# Nanobody substitutions against an S4 domain-containing protein

An aspartate stands out on a loop of the target, an RNA-binding S4 domain-containing protein from Acetobacteraceae. In the starting complex it pairs with lysines from the nanobody binder's first and third binding loops, CDR1 and CDR3.

Target sequence: MNKPTSQQEGPDEAQLDQLPDQLPEQRLDVWFYNARLAKTRALTAKLAGSGKVRLNGRRLTKAHAKVRPGDVLTFPAPGNSREAKVLVWRVRACVERRGPAKLAQRLYAALPPNPS

Starting binder sequence: QVQLQESGGGLVQAGGSLRLSCAASGRTFGIYKVGWFRKAPGKEREFVAAIQWVFESTYYADSVKGRFAFSRDNAKNTVYLQMNSLKPEDTAVYYCVARVYERTPKGTPIKKDYWGQGTQVTVSS

Predicted structure:
Amino acid sequence: MNKPTSQQEGPDEAQLDQLPDQLPEQRLDVWFYNARLAKTRALTAKLAGSGKVRLNGRRLTKAHAKVRPGDVLTFPAPGNSREAKVLVWRVRACVERRGPAKLAQRLYAALPPNPS
Amino acid sequence: QVQLQESGGGLVQAGGSLRLSCAASGRTFGIYKVGWFRKAPGKEREFVAAIQWVFESTYYADSVKGRFAFSRDNAKNTVYLQMNSLKPEDTAVYYCVARVYERTPKGTPIKKDYWGQGTQVTVSS
């Protein structure tokens, strides 16, 4: 009973479609915007293409890089730079549209500043 | 690539309660929905309840609405189904299922369902 072998979904499995789907991946600049890191797509695109973002430890050089759940991003906090703070976020989900702040906070988990 | 382990089933008298657990392991970051289904002898498998993994919105079959409730633990890789006011008609093997995004060798995202092995719930009259 581990899995259905049918090529088409059975009626029971279609019930999972009653809940909305999420995206499997999305462009980093869009994800930053949906996570409310900045107020505009232009600002999030600037950060994503700045050379200051690391994805899973690797420095990104392209603004159109894609992220997916489980990825770890390391980047400088935008806007208020009194202290040069570095954020480490794990991507939890990708969604099609920018929503309210409470939902945006569910898109990531903040990790400790000295991540292992 | 995702493994699910159900637990918490057993024998209970009508009107009683049980709490089922579904613990996910493996590559769990791609999980986006979890559901419970049940199979009774002589009946087709039927939907019980589902939850969005990150946003925790829930959906219940009419037959269990108000009696069954999903929750997540602090562990985050485990969901629970609290089953209250149990009836003999709830007797079944309960299976959890995780819906996951995976990738083909060419990198295309696809949906896959992973099923647990099931846990027996028996409600005596």

That aspartate, target Asp21, lies in a stretch rich in acids, leucines and glutamines. The binder's CDR2 also reaches a patch around target Val95 and Leu103. Numbering is sequential along each chain and follows no antibody scheme. All structures and binding changes here are computational predictions, not observations.

## Trial 1: F55Y

Binder Phe55, in CDR2, rests against target Gln22, Val95, Leu103, Arg106 and Leu107. In the F55Y variant, the binder's predicted hold on the target is stronger than at the start, and this becomes the running best.

Tyr55 keeps only the Val95 and Leu103 contacts, but binder Gly30 gains a backbone hydrogen bond with target Arg92, and binder Val54 gains one with target Gln22. The added hydroxyl may favor a ring position that seats the surrounding loops better.

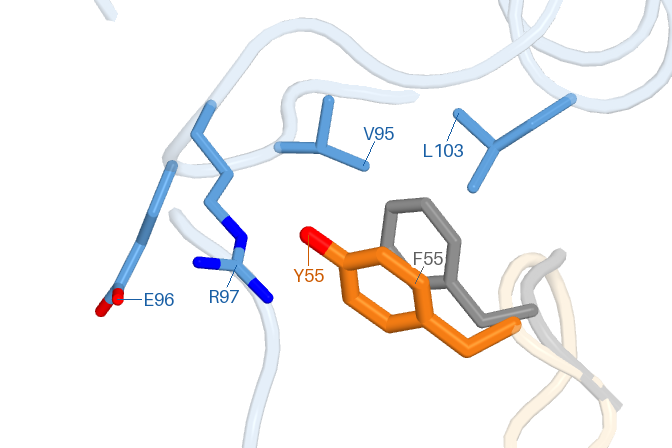
F55Y near target Val95, Glu96, Arg97 and Leu103 (blue), with the old side chain (gray) overlaid on the pose of the new one (orange). Here and below, any dashes link polar atoms that lie close in one sampled model; the description keeps to bonds found in a majority of the models.

## Trial 2: F29W

Binder Phe29, in CDR1, lies on target Pro69, Gly70 and Arg90. The binder is changed by F29W, and what follows is enhanced predicted binding. The substitution is carried forward.

Trp29 retains those partners and also reaches target Arg92. Its larger ring probably covers more of this surface, where arginine side chains offer good packing for an aromatic face.

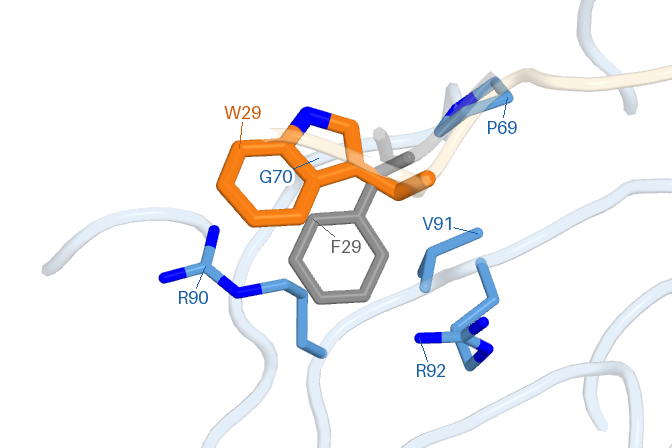
F29W with target Pro69, Gly70, Arg90 and Arg92.

## Trial 3: Y114R

Binder Tyr114, in CDR3, makes no lasting contact with the target. Under Y114R, computed binding is better, and the running best now carries F55Y, F29W and Y114R.

Arg114 has no steady partner either. Elsewhere, binder Thr28 gains a hydrogen bond to target Arg92, binder Arg103 gains one to the backbone of target Pro69, and binder Pro109 meets target Pro24. Direct contact cannot explain the gain, which may reflect a change in loop shape or long-range attraction to the target's acidic stretch.

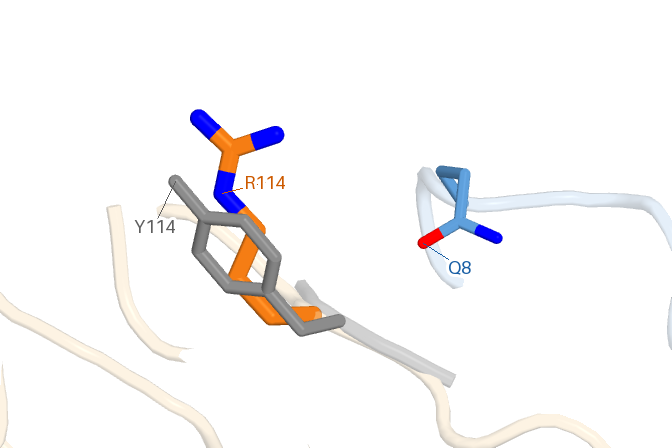
Y114R with target Gln8.

## Trial 4: Y32S

Binder Tyr32, in CDR1, leans on target Asp21 and Gln22. With Y32S in place, predicted binding stays about level, and the running best stands.

Ser32 forms hydrogen bonds to Asp21 and the backbone of Gln22. On this polar loop, a small hydroxyl side chain seems to make up for the lost ring packing.

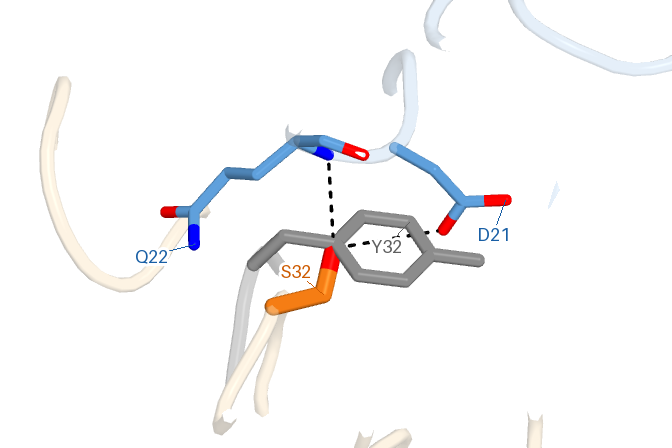
Y32S with target Asp21 and Gln22.

## Trial 5: Y59L

Binder Tyr59, in CDR2, covers target Gln18 and Leu19. If you make Y59L, modelled binding roughly stays put, so tyrosine is retained.

Leu59 touches the same residues. This suggests that nonpolar surface is enough here, with little contribution from aromaticity or the hydroxyl.

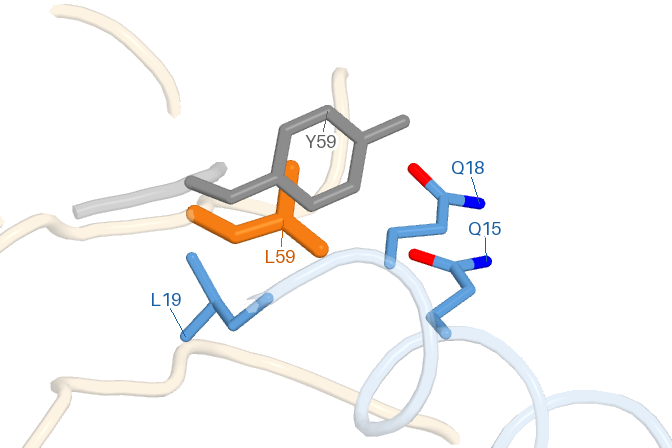
Y59L with target Gln15, Gln18 and Leu19.

## Trial 6: Y55P

In the running best, binder Tyr55 sits against target Val95 and Leu103 and also hydrogen-bonds to the Glu96 backbone. In the Y55P variant, the predicted hold is far weaker, and the substitution is dropped.

Pro55 only grazes Leu103, and binder Trp29 loses target Pro69 and Arg92. Removing the ring likely uncovers the hydrophobic patch, while proline's constrained backbone may also distort CDR2.

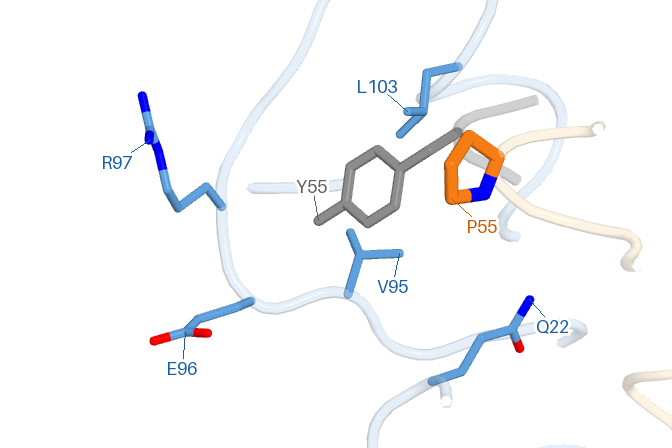
Y55P with target Val95, Glu96 and Leu103.

## Trial 7: Y32K

Y32K puts a lysine where binder Tyr32 meets target Asp21 and Gln22. What follows is a large impairment of predicted binding, and Tyr32 stays.

Lys32 does form a salt bridge with Asp21, but binder Thr28, Phe37 and Val54 lose contacts with target Arg92, Leu16 and Arg106, respectively. Asp21 already pairs with binder Lys33 and Lys111, so another cation may crowd like charges and cost more than its bridge returns.

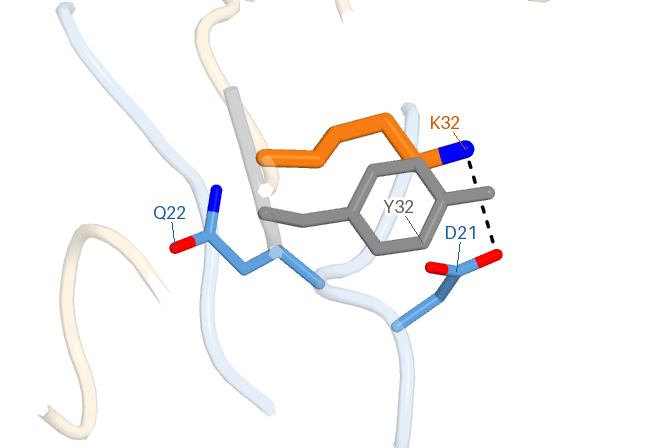
Y32K with target Asp21 and Gln22.

## Trial 8: Y101R

Binder Tyr101, in CDR3, lies along target Gln22, Leu23 and Pro24 and hydrogen-bonds to the Gln22 backbone. Under Y101R, computed binding is much worse, and the running best is unchanged.

Arg101 keeps only the Pro24 contact. Lost packing could be responsible, as could added positive charge beside a target loop already served by binder lysines. This trial alone cannot separate the two.

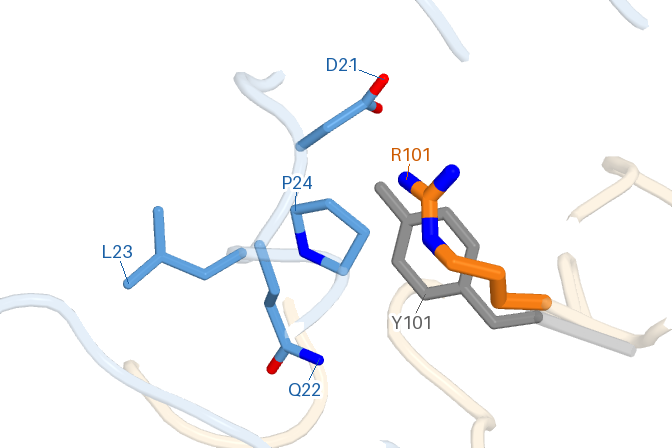
Y101R with target Asp21, Gln22, Leu23 and Pro24.

## Trial 9: K33N

Binder Lys33, in CDR1, forms a salt bridge with target Asp21, rests against it and Leu19, and hydrogen-bonds to the backbones of Leu16 and Leu19. With K33N in place, predicted binding falls, so lysine is kept.

Asn33 preserves only the bond to Leu16. The shorter, neutral amide apparently cannot replace an ammonium group that serves backbone carbonyls and a carboxylate together.

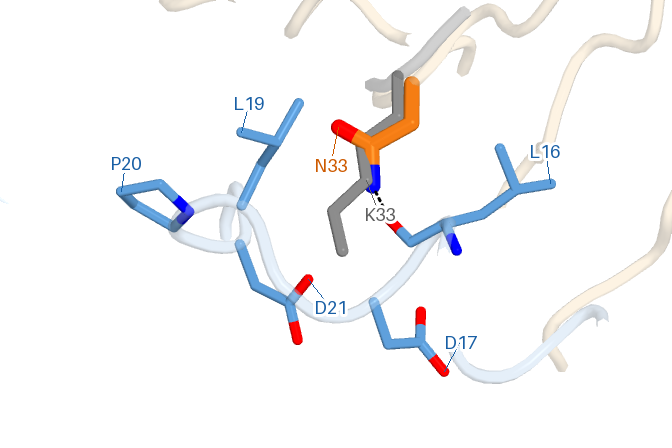
K33N with target Leu16, Leu19 and Asp21.

## Trial 10: S57Q

Binder Ser57, in CDR2, just brushes target Leu19. If you make S57Q, expected binding hardly moves, and the substitution is not adopted.

The longer Gln57 settles against Leu19. A flexible polar side chain probably gains too little from touching a leucine to matter.

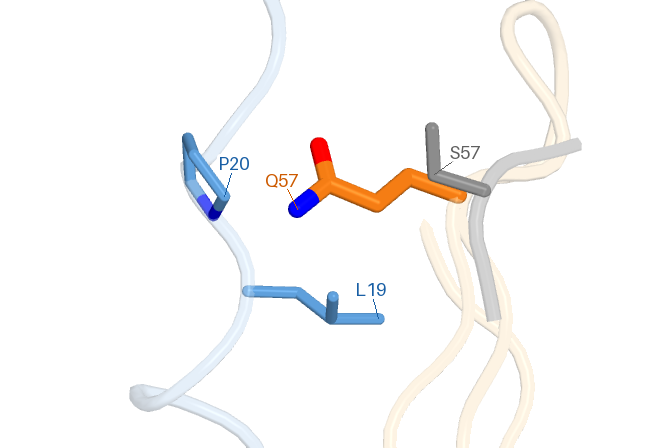
S57Q with target Leu19 and Pro20.

## Trial 11: W53I

Binder Trp53, in CDR2, has only glancing contact with target Gln22, Arg92 and Arg106. In the W53I variant, the modelled hold is essentially unchanged, and Trp53 remains.

Ile53 finds no stable partner, and the pose shifts. Binder Gln52 gains contacts with target Pro20 and Gln22, while binder Thr28 and Gly30 lose their hydrogen bonds to target Arg92. These changes may roughly cancel.

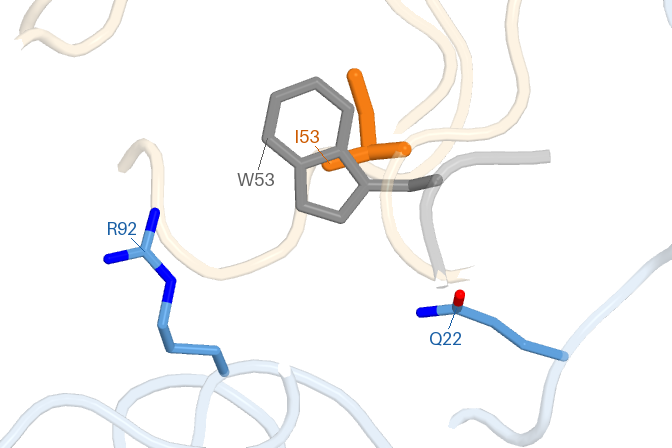
W53I with target Gln22 and Arg92.

## Trial 12: R114F

Binder Arg114 has no persistent target contact. The binder is changed by R114F, and impaired predicted binding follows. Arginine is retained.

Phe114 also lacks a steady partner, but binder Arg103 loses its bonds to target Pro69 and Asp71, and binder Pro109 leaves target Arg68. Arginine now outperforms both aromatic residues tried here, consistent with an indirect effect of charge or CDR3 conformation.

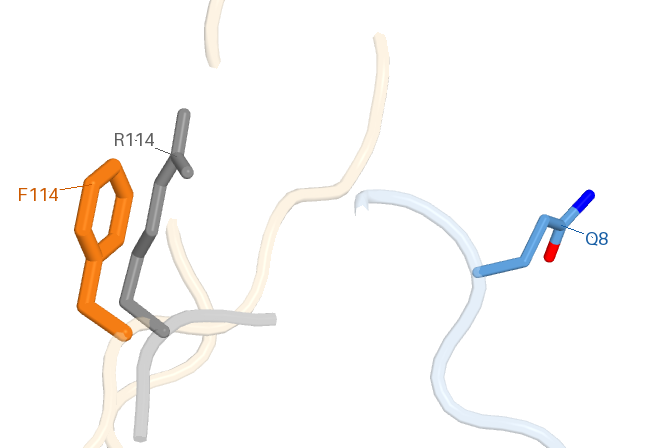
R114F with target Gln8.

## Trial 13: R103F

Binder Arg103, in CDR3, lies against target Arg68, hydrogen-bonds to the Arg68 and Pro69 backbones, and forms a salt bridge with Asp71. Under R103F, computed binding is largely unaffected, and the running best stands.

Phe103 rests on target Pro24, Arg68 and Pro69. Packing against the prolines seems to compensate for the lost polar bonds, so this spot accepts quite different chemistries.

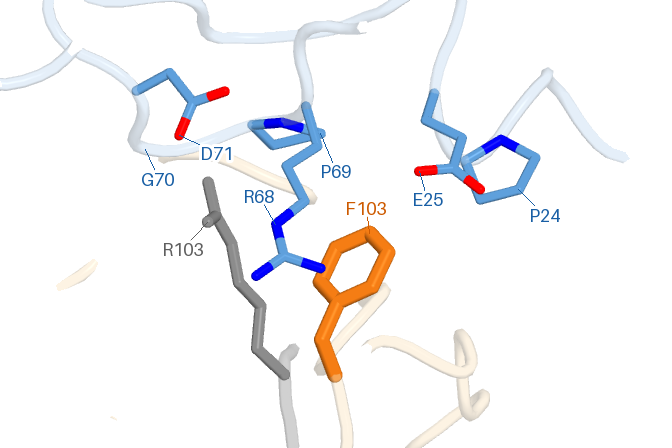
R103F with target Pro24, Arg68, Pro69 and Asp71.

## Trial 14: D113L

Binder Asp113, in CDR3, sits near target Glu13, another negative charge. With D113L in place, predicted binding stays roughly level, and the substitution is not carried forward.

Leu113 leans on Glu13, and binder Lys33 gains a salt bridge with target Asp17. The original repulsion may be mild, perhaps screened by water, leaving little to gain from its removal.

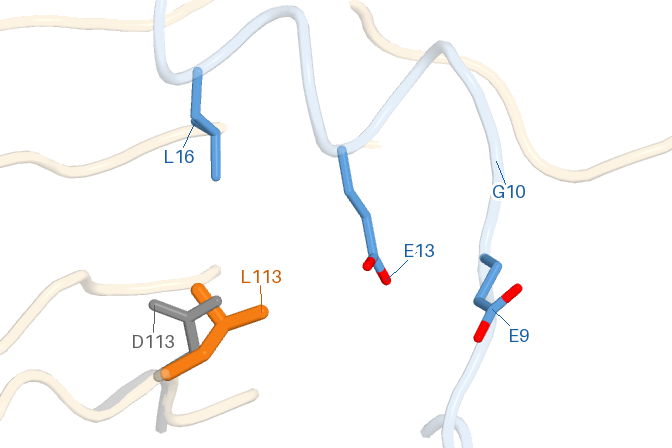
D113L with target Glu9, Glu13 and Leu16.

## Trial 15: Y101A

Y101A removes the ring with which binder Tyr101 covers target Gln22, Leu23 and Pro24. If you make this substitution, modelled binding stays about where it is. The running best keeps tyrosine.

Ala101 has no regular target contact, though binder Lys111 gains packing against target Asp21. The ring thus appears dispensable, which points to arginine's charge or shape as the likelier problem in Y101R.

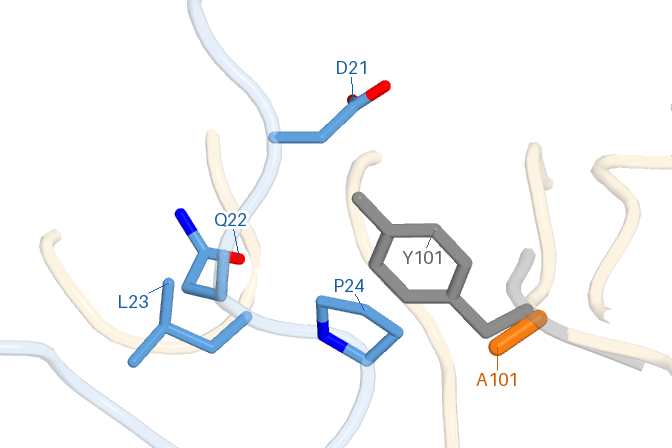
Y101A with target Asp21, Gln22, Leu23 and Pro24.

## Trial 16: Y101K

Lysine now replaces binder Tyr101 along the same target segment, Gln22 to Pro24. In the Y101K variant, the predicted hold is weaker, and the substitution is dropped.

Lys101 keeps the Gln22 backbone bond, touches Gln22 and Pro24, and forms a salt bridge with target Asp21. Binder Lys33, however, loses its own bridge to Asp21. Since arginine also hurts and alanine does not, a cation here probably disturbs the existing charge arrangement.

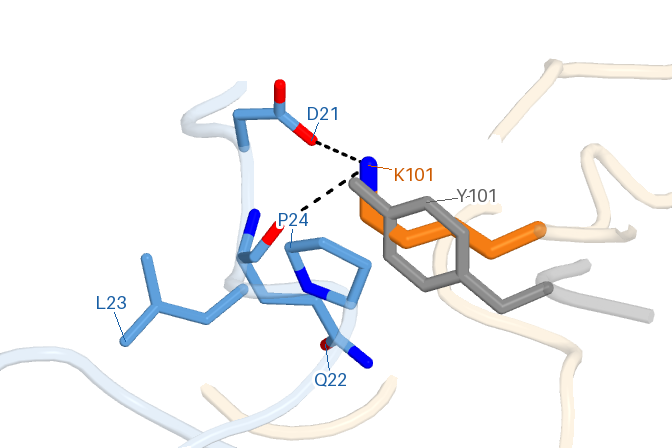
Y101K with target Asp21, Gln22, Leu23 and Pro24.

## Trial 17: Y55V

Binder Tyr55 engages target Val95, Leu103 and the Glu96 backbone. The binder is changed by Y55V, and what follows is a loss of computed binding. Tyr55 stays.

Val55 merely skims target Gln22 and Leu103. Like proline, it seems too short to cover the patch, suggesting that this position needs reach as well as hydrophobicity.

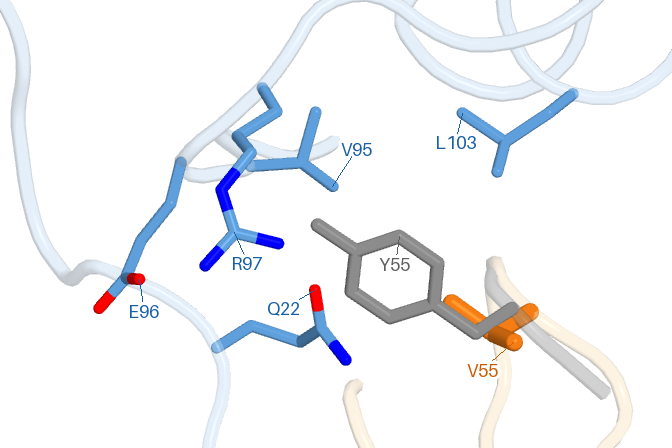
Y55V with target Gln22, Val95, Glu96 and Leu103.

## Trial 18: Y101W

Y101W enlarges the ring that binder Tyr101 lays on target Gln22, Leu23 and Pro24. Under this substitution, predicted binding is about the same, and the running best is unchanged.

Trp101 keeps the Gln22 backbone bond and the packing on Leu23 and Pro24. With both alanine and tryptophan tolerated, charge explains the results at this position better than size does.

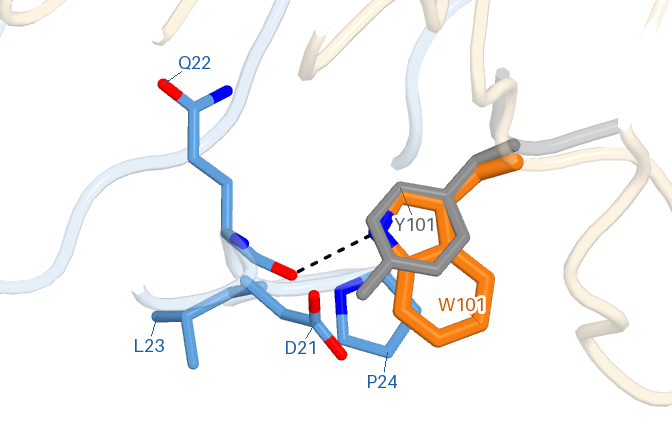
Y101W with target Asp21, Gln22, Leu23 and Pro24.

## The resulting design

The best design overall carries F29W, F55Y and Y114R. It is predicted to bind far better than the starting binder, and its interface is modelled with confidence.

Final binder sequence: QVQLQESGGGLVQAGGSLRLSCAASGRTWGIYKVGWFRKAPGKEREFVAAIQWVYESTYYADSVKGRFAFSRDNAKNTVYLQMNSLKPEDTAVYYCVARVYERTPKGTPIKKDRWGQGTQVTVSS

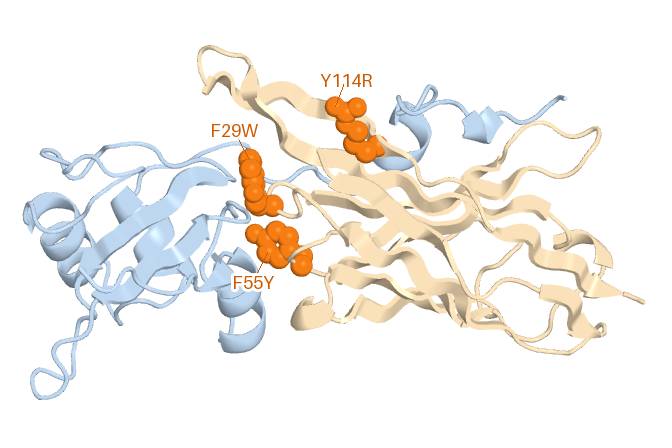
The whole final complex, with the target pale blue, the binder pale orange and the F29W, F55Y and Y114R side chains as orange spheres.

## What this target wants from a binder

The predictions favor large aromatic side chains at binder positions 29 and 55: tryptophan across target Pro69, Gly70, Arg90 and Arg92, and tyrosine on target Val95 and Leu103, within reach of the Glu96 backbone. Phenylalanine does less well at both, and valine or especially proline at 55 is disfavored.

They also favor lysine at binder position 33, where it engages target Asp21 and the nearby backbone, and arginine at 114, whose benefit appears indirect. Further positive charge close to Asp21 is best avoided. Lysine at binder position 32 and lysine or arginine at 101 all lower predicted binding, even where a new salt bridge forms, whereas the uncharged replacements tried there are tolerated.

Binder positions 53, 57, 59, 103 and 113 each accept the one alternative tried without a clear predicted gain. They look like places with some freedom, provided the aromatic anchors and the charge pairing at target Asp21 are preserved.